Designing an antibody against a CdiI immunity protein

The target is a CdiI immunity protein domain-containing protein from Nocardiopsaceae: MYDYLREFMTSAFHQDWKLDAPDERSSVRHYVSTNPRTRSMEVLAEIDDLLAADLSEKRLEKYIIRDLGANVVPPKGPNRWSTWLRAIRDDLESGITGD

The starting antibody Fv, with VH and VL each numbered sequentially: VH: QVQLVQSGAEVKKPGSSVKVSCKASGGNFGFFYISWVRQAPGQGLEWMGWIQVGNGKTNYAQKFQGRVIITADESSNTAYMELNSLKSEDTAVYYCAKALFYYDRSSKSYSKIGLGIWGQGTMVTVSS VL: DIVLTQTPLSLPVSLGDQASISCRSSQSLLRSNGNNFLHWYLQKPGQSPKLLIYKASNRYSGVPDRFSGSGSGTDFTLKISRVEAEDLGVYFCSQSYDNSTTTFGAGTKLELK

All structures and binding effects here come from prediction, not from laboratory measurement.

Problem: Would VH K98H with Y110K be a step backward for this binder?

Solution: Yes, predicted binding worsens sharply. In the starting design, these CDR-H3 residues hold neighboring target aspartates: K98 forms a salt bridge with D49, while Y110 hydrogen-bonds to D48 and rests against D48, L51 and A52. The mutant has no reliable pose, but a shorter, mostly neutral histidine plausibly cannot keep that salt bridge.

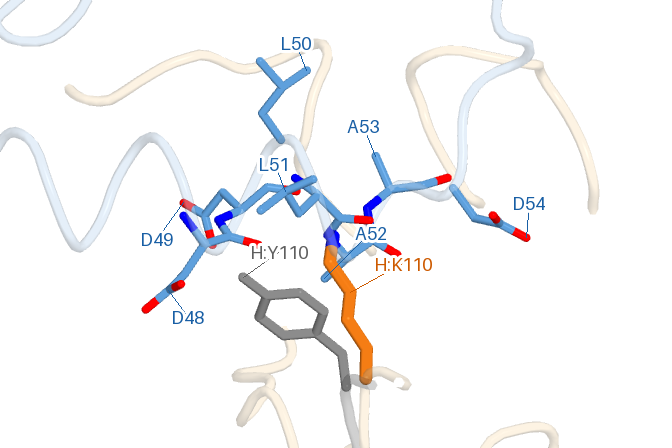
VH Y110K overlaid on the earlier pose near target D48, L51 and A52, with the old side chain gray, the new one orange and target residues blue. Dashes in these pictures mark polar contacts in a single prediction; the text counts only contacts that most of the models share.

Problem: How does VH F31I with F101G and Y110T compare with the baseline in affinity?

Solution: It is predicted to outperform it, and becomes the new baseline. In CDR-H1, I31 keeps target D49 and L50 but gives up L5 and Y63. In CDR-H3, G101 trades packing on target A52 for a backbone hydrogen bond to D49, and T110 keeps L51 and A52 while releasing D48.

The pose shifts. VH N28 moves from target E46 to Y63, and VH Y103 gains L51 and a backbone hydrogen bond to R89. Shedding three aromatic rings may let the loops settle better, though no single mutation can claim the credit.

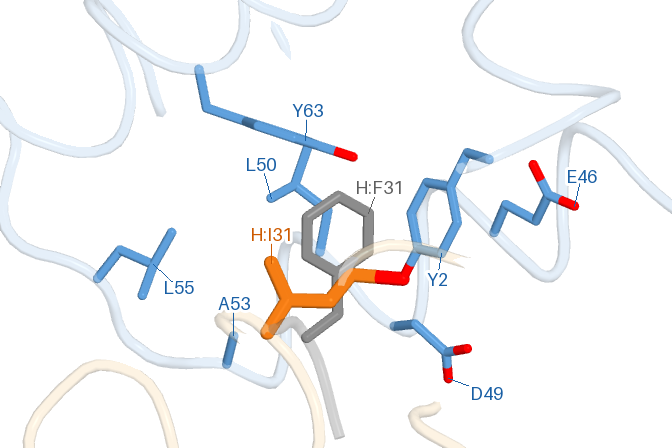
VH F31I near target D49, L50 and Y63.

Problem: Good or bad for binding: VH G27M with R105H?

Solution: Very bad, in the prediction, with no dependable pose. G27 in CDR-H1 has no steady target contact, but R105 in CDR-H3 forms a salt bridge with target D90 and a hydrogen bond to S94. Histidine lacks arginine's reach and reliable charge, a likely cost, although the methionine may contribute.

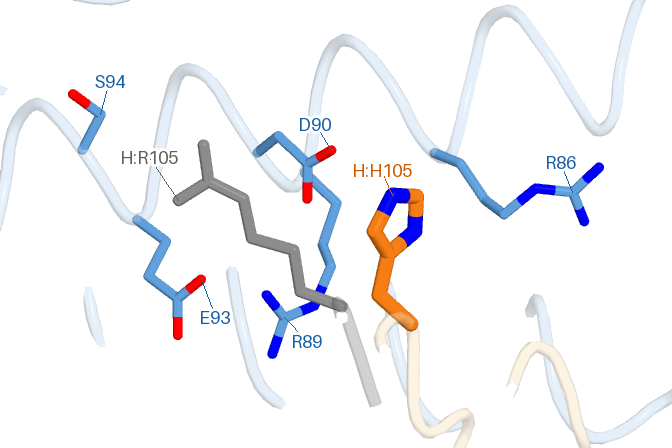
VH R105H near target D90, E93 and S94.

Problem: Can you tell me whether VH N28S improves affinity?

Solution: No, predicted affinity is steady, and the baseline stays. Serine lies against target Y63 just as asparagine does, suggesting that this CDR-H1 contact does not need the amide.

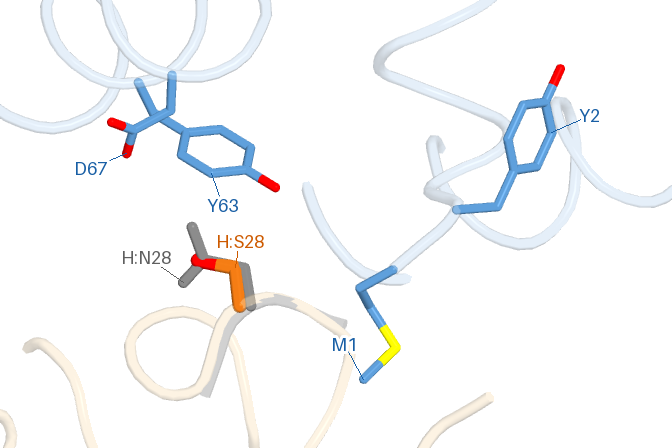
VH N28S beside target Y63.

Problem: Does VH Y33I improve complementarity at the interface?

Solution: Yes, modelled binding improves, and the mutation is carried forward. Y33 in CDR-H1 hydrogen-bonds to the backbone of target A52 and leans on A53, whereas isoleucine packs against A52. Two CDR-H2 residues gain hydrogen bonds to the target backbone, Q52 at A52 and N55 at D54. The smaller side chain may give that loop room to approach.

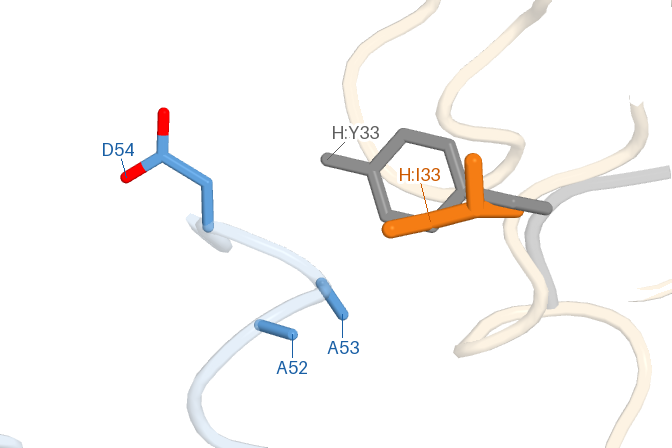
VH Y33I beside target A52, A53 and D54.

Problem: Is VH G101W predicted to strengthen or weaken binding?

Solution: It is predicted to weaken it greatly, leaving no trustworthy pose. Glycine's backbone hydrogen-bonds to target D49, right against the helix. Tryptophan is probably too bulky for so close an approach.

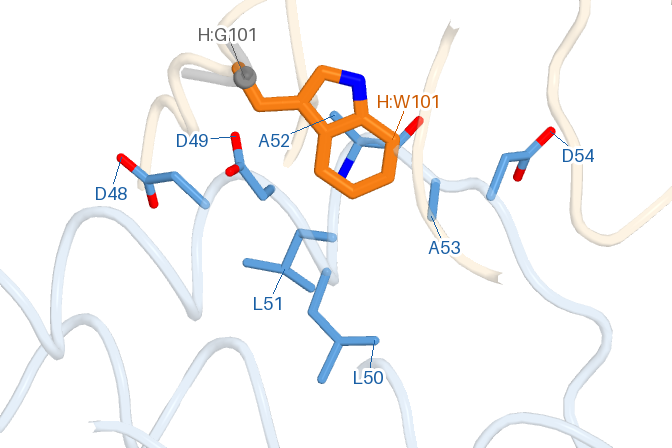
VH G101W overlaid on the earlier pose near target D48, D49 and A52.

Problem: Would VH G30I with Q52K set this binder back?

Solution: No, it is a predicted step forward, and both mutations join the baseline. G30 in CDR-H1 only grazes target L55 and R59, while isoleucine offers a hydrophobic surface to Y63. K52 gives up glutamine's hydrogen bond to target A52 but lies against the acidic loop residue D54, forming a salt bridge. Either change, or both, could explain the gain.

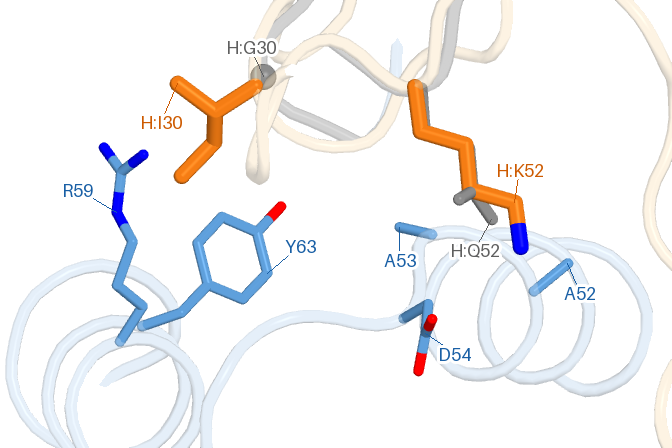
VH Q52K and G30I near target D54, R59 and Y63.

Problem: How does VH N28I with K52H and Y103D measure up to the baseline?

Solution: Its predicted affinity falls far short, and no convincing pose emerges. Three sites are disturbed together: N28 on target Y63, the K52 salt bridge with D54, and Y103, which packs against L51, R86 and R89 while its backbone hydrogen-bonds to D48 and R89. Losing the charge and the ring seems costly, but the effects cannot be separated.

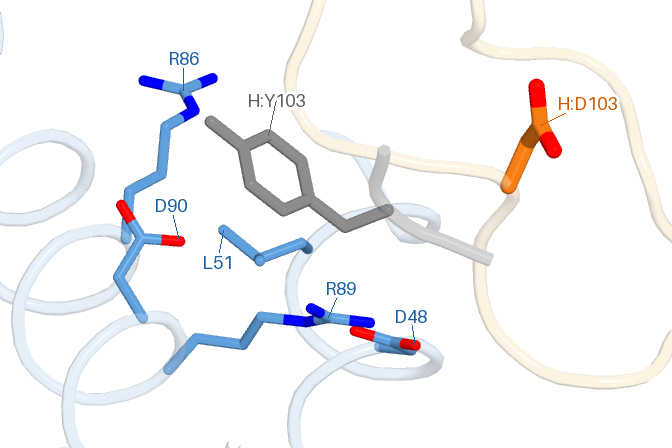
VH Y103D overlaid on the earlier pose near target L51, R86 and R89.

Problem: Is VH Y103P good or bad for binding?

Solution: Very bad, by the prediction. Proline touches target D48 and L51 but loses R86, R89 and both backbone hydrogen bonds. VH R105 also loses its bond to target S94, though VH I31 gains A53. With no backbone NH and no aromatic ring, proline seems unable to tie the two target helices together as tyrosine does.

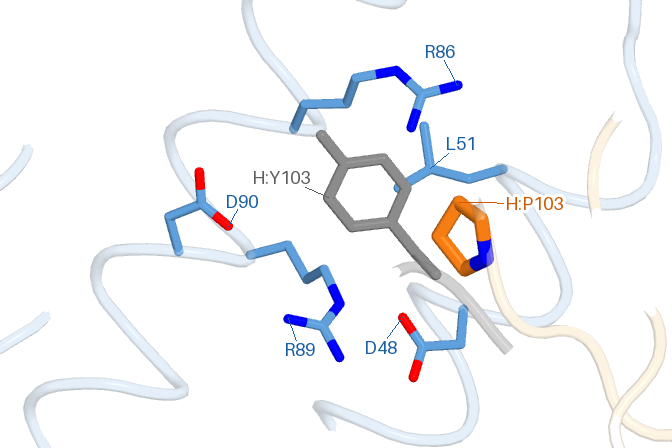
VH Y103P among target D48, L51, R86 and R89.

Problem: Could VH I33V with G101N and Y102P raise affinity?

Solution: No, computed affinity drops steeply. The shorter V33 hardly reaches target A52, and N101 packs on A52 in place of glycine's hydrogen bond to D49. Position 102 in CDR-H3 makes little contact either way, though proline may constrain the loop. VH N28 swaps target Y63 for D3, and VH R105 loses S94, suggesting a wider disturbance.

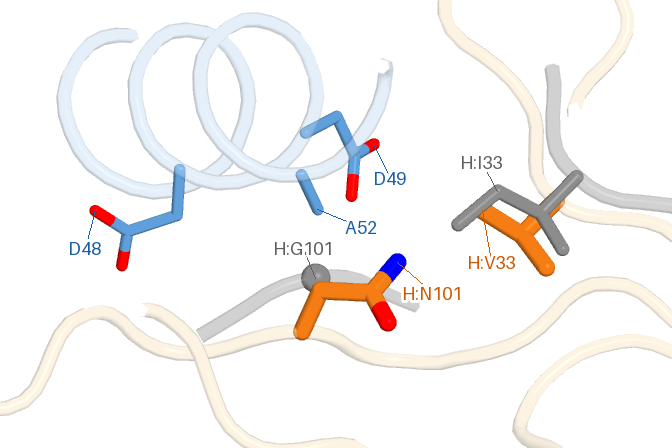
VH G101N and I33V near target D48, D49 and A52.

Problem: Does VH G27D make for a better fit with the target?

Solution: No, predicted binding is essentially unchanged, so glycine stays. Glycine brushes target M1 and Y2, and aspartate merely brushes R6. VH V2 and N28 pick up contacts at the target's N-terminus, but this edge of the interface appears to add little.

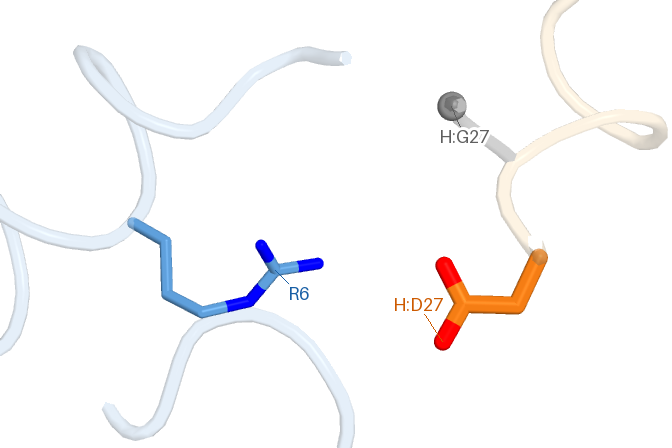
VH G27D near target R6, with the old binder overlaid on the new pose.

Problem: Is VH I30M with Y102M expected to strengthen or weaken binding?

Solution: It is expected to weaken it considerably. M30 keeps target Y63 and adds L55 and R59, while position 102 remains at the fringe near D48. The contacts do not explain the loss.

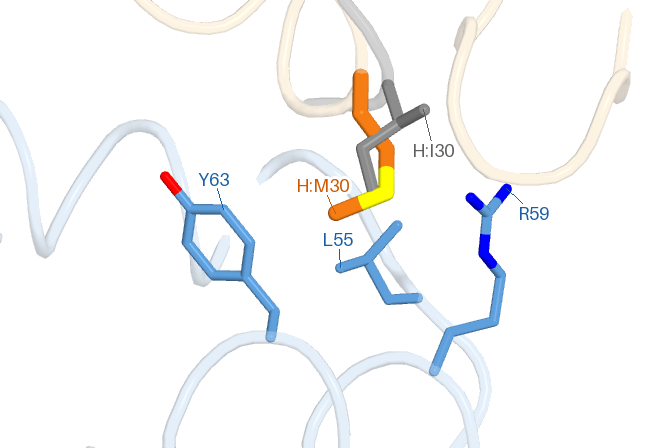
VH I30M beside target L55, R59 and Y63.

Problem: Would VH I31M with F32Y be a step backward?

Solution: Yes, a large one in the prediction. In the baseline, both CDR-H1 residues pack against target Y2. M31 keeps L50 and Y63 but exchanges Y2 for D49, and Y32 has no steady contact. VH N28 gains a hydrogen bond to target Y63, while VH Y103 and R105 lose theirs to D48 and S94. Letting go of Y2 may unsettle the wider interface.

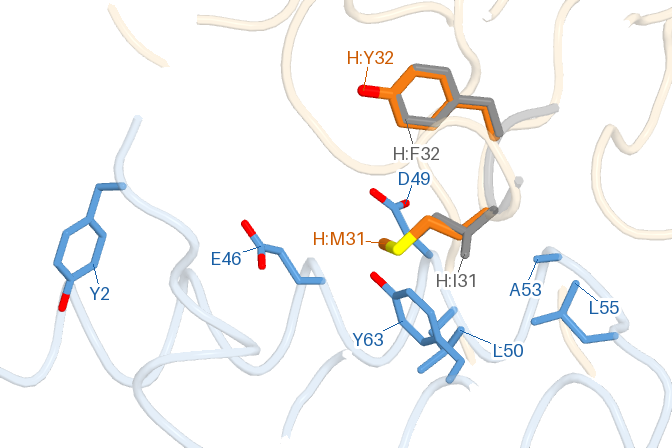
VH I31M and F32Y near target Y2, D49, L50 and Y63.

Problem: Where does VH A99L with G101F stand against the baseline?

Solution: Far below it in predicted affinity. Position 99 in CDR-H3 scarcely meets target D49 with either residue. F101 keeps the backbone hydrogen bond to D49 and adds packing on A52, but VH R105 loses target S94. The extra bulk may strain the loop, though the contacts leave the cause uncertain.

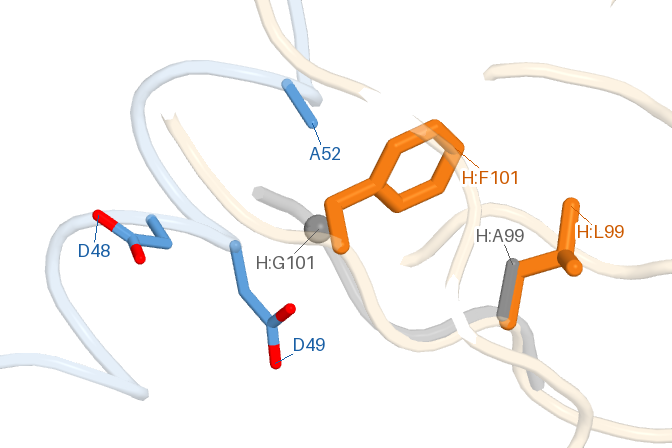
VH A99L and G101F near target D48, D49 and A52.

Problem: Good or bad for binding: VH N28K?

Solution: Neither, as modelled, and the baseline stays. Lysine keeps the contact with target Y63 and adds a salt bridge with D67. Such a pairing may gain little once the cost of shedding water and fixing a flexible side chain is paid.

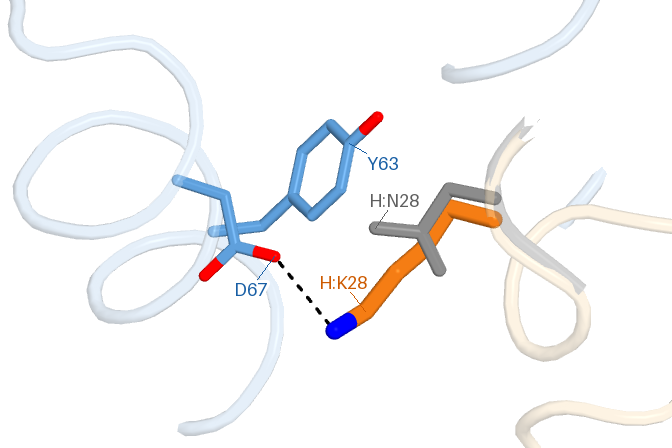
VH N28K beside target Y63 and D67.

Problem: Can you say whether VH F32I with Y103D improves affinity?

Solution: No, predicted affinity drops heavily. I32 loses phenylalanine's hold on target Y2. D103 still touches L51 and forms a salt bridge with R86, but loses its packing on R89 and both backbone hydrogen bonds. VH R105 loses target S94 and sits near the like-charged R89. The new salt bridge apparently cannot offset these losses.

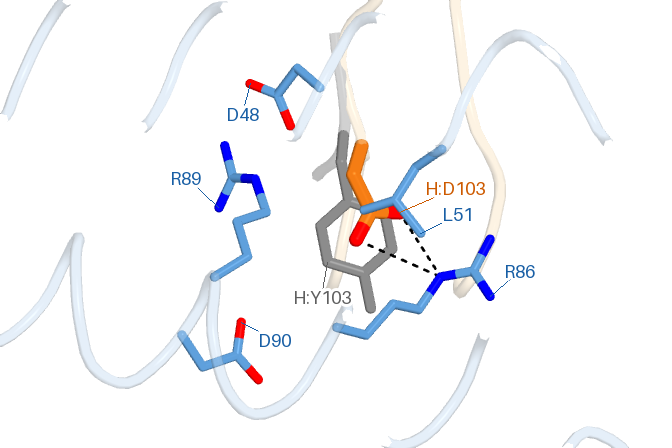
VH Y103D near target L51, R86 and R89.

The best design carries VH G30I, F31I, Y33I, Q52K, F101G and Y110T, with VL unchanged. It has a confidently modelled interface and is predicted to bind far better than the starting design: VH: QVQLVQSGAEVKKPGSSVKVSCKASGGNFIIFIISWVRQAPGQGLEWMGWIKVGNGKTNYAQKFQGRVIITADESSNTAYMELNSLKSEDTAVYYCAKALGYYDRSSKSTSKIGLGIWGQGTMVTVSS VL: DIVLTQTPLSLPVSLGDQASISCRSSQSLLRSNGNNFLHWYLQKPGQSPKLLIYKASNRYSGVPDRFSGSGSGTDFTLKISRVEAEDLGVYFCSQSYDNSTTTFGAGTKLELK

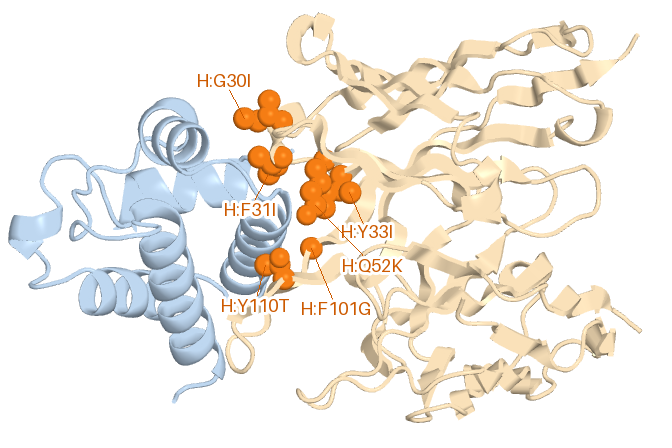
The final complex, with the target pale blue, the binder pale orange and the mutated side chains as orange spheres.

For this target, the predictions favor a hydrophobic CDR-H1: isoleucines at VH 30, 31 and 33 covering target Y63, Y2, L50 and A52, with VH F32 also against Y2. In CDR-H3 they favor a compact G101 and T110 along the helix bearing target D49 and A52, and an aromatic Y103 reaching from target L51 to R86 and R89, with its backbone free to hydrogen-bond.

Around this packing, they favor long, positive side chains facing the target's acids: VH K98 at D49, K52 and K57 at D54, and R105 at D90 and E93. In the framework, VH E74 pairs with target R59. Several of these preferences rest on combined mutations or on contacts alone.

VH 27 and 28 tolerate the single mutations tried, without predicted gain. The predictions argue against bulk at VH 101 and proline at 103, and against the combinations that put histidine in place of a salt-bridging residue or lose target Y2. Extra contacts alone do not ensure better predicted binding.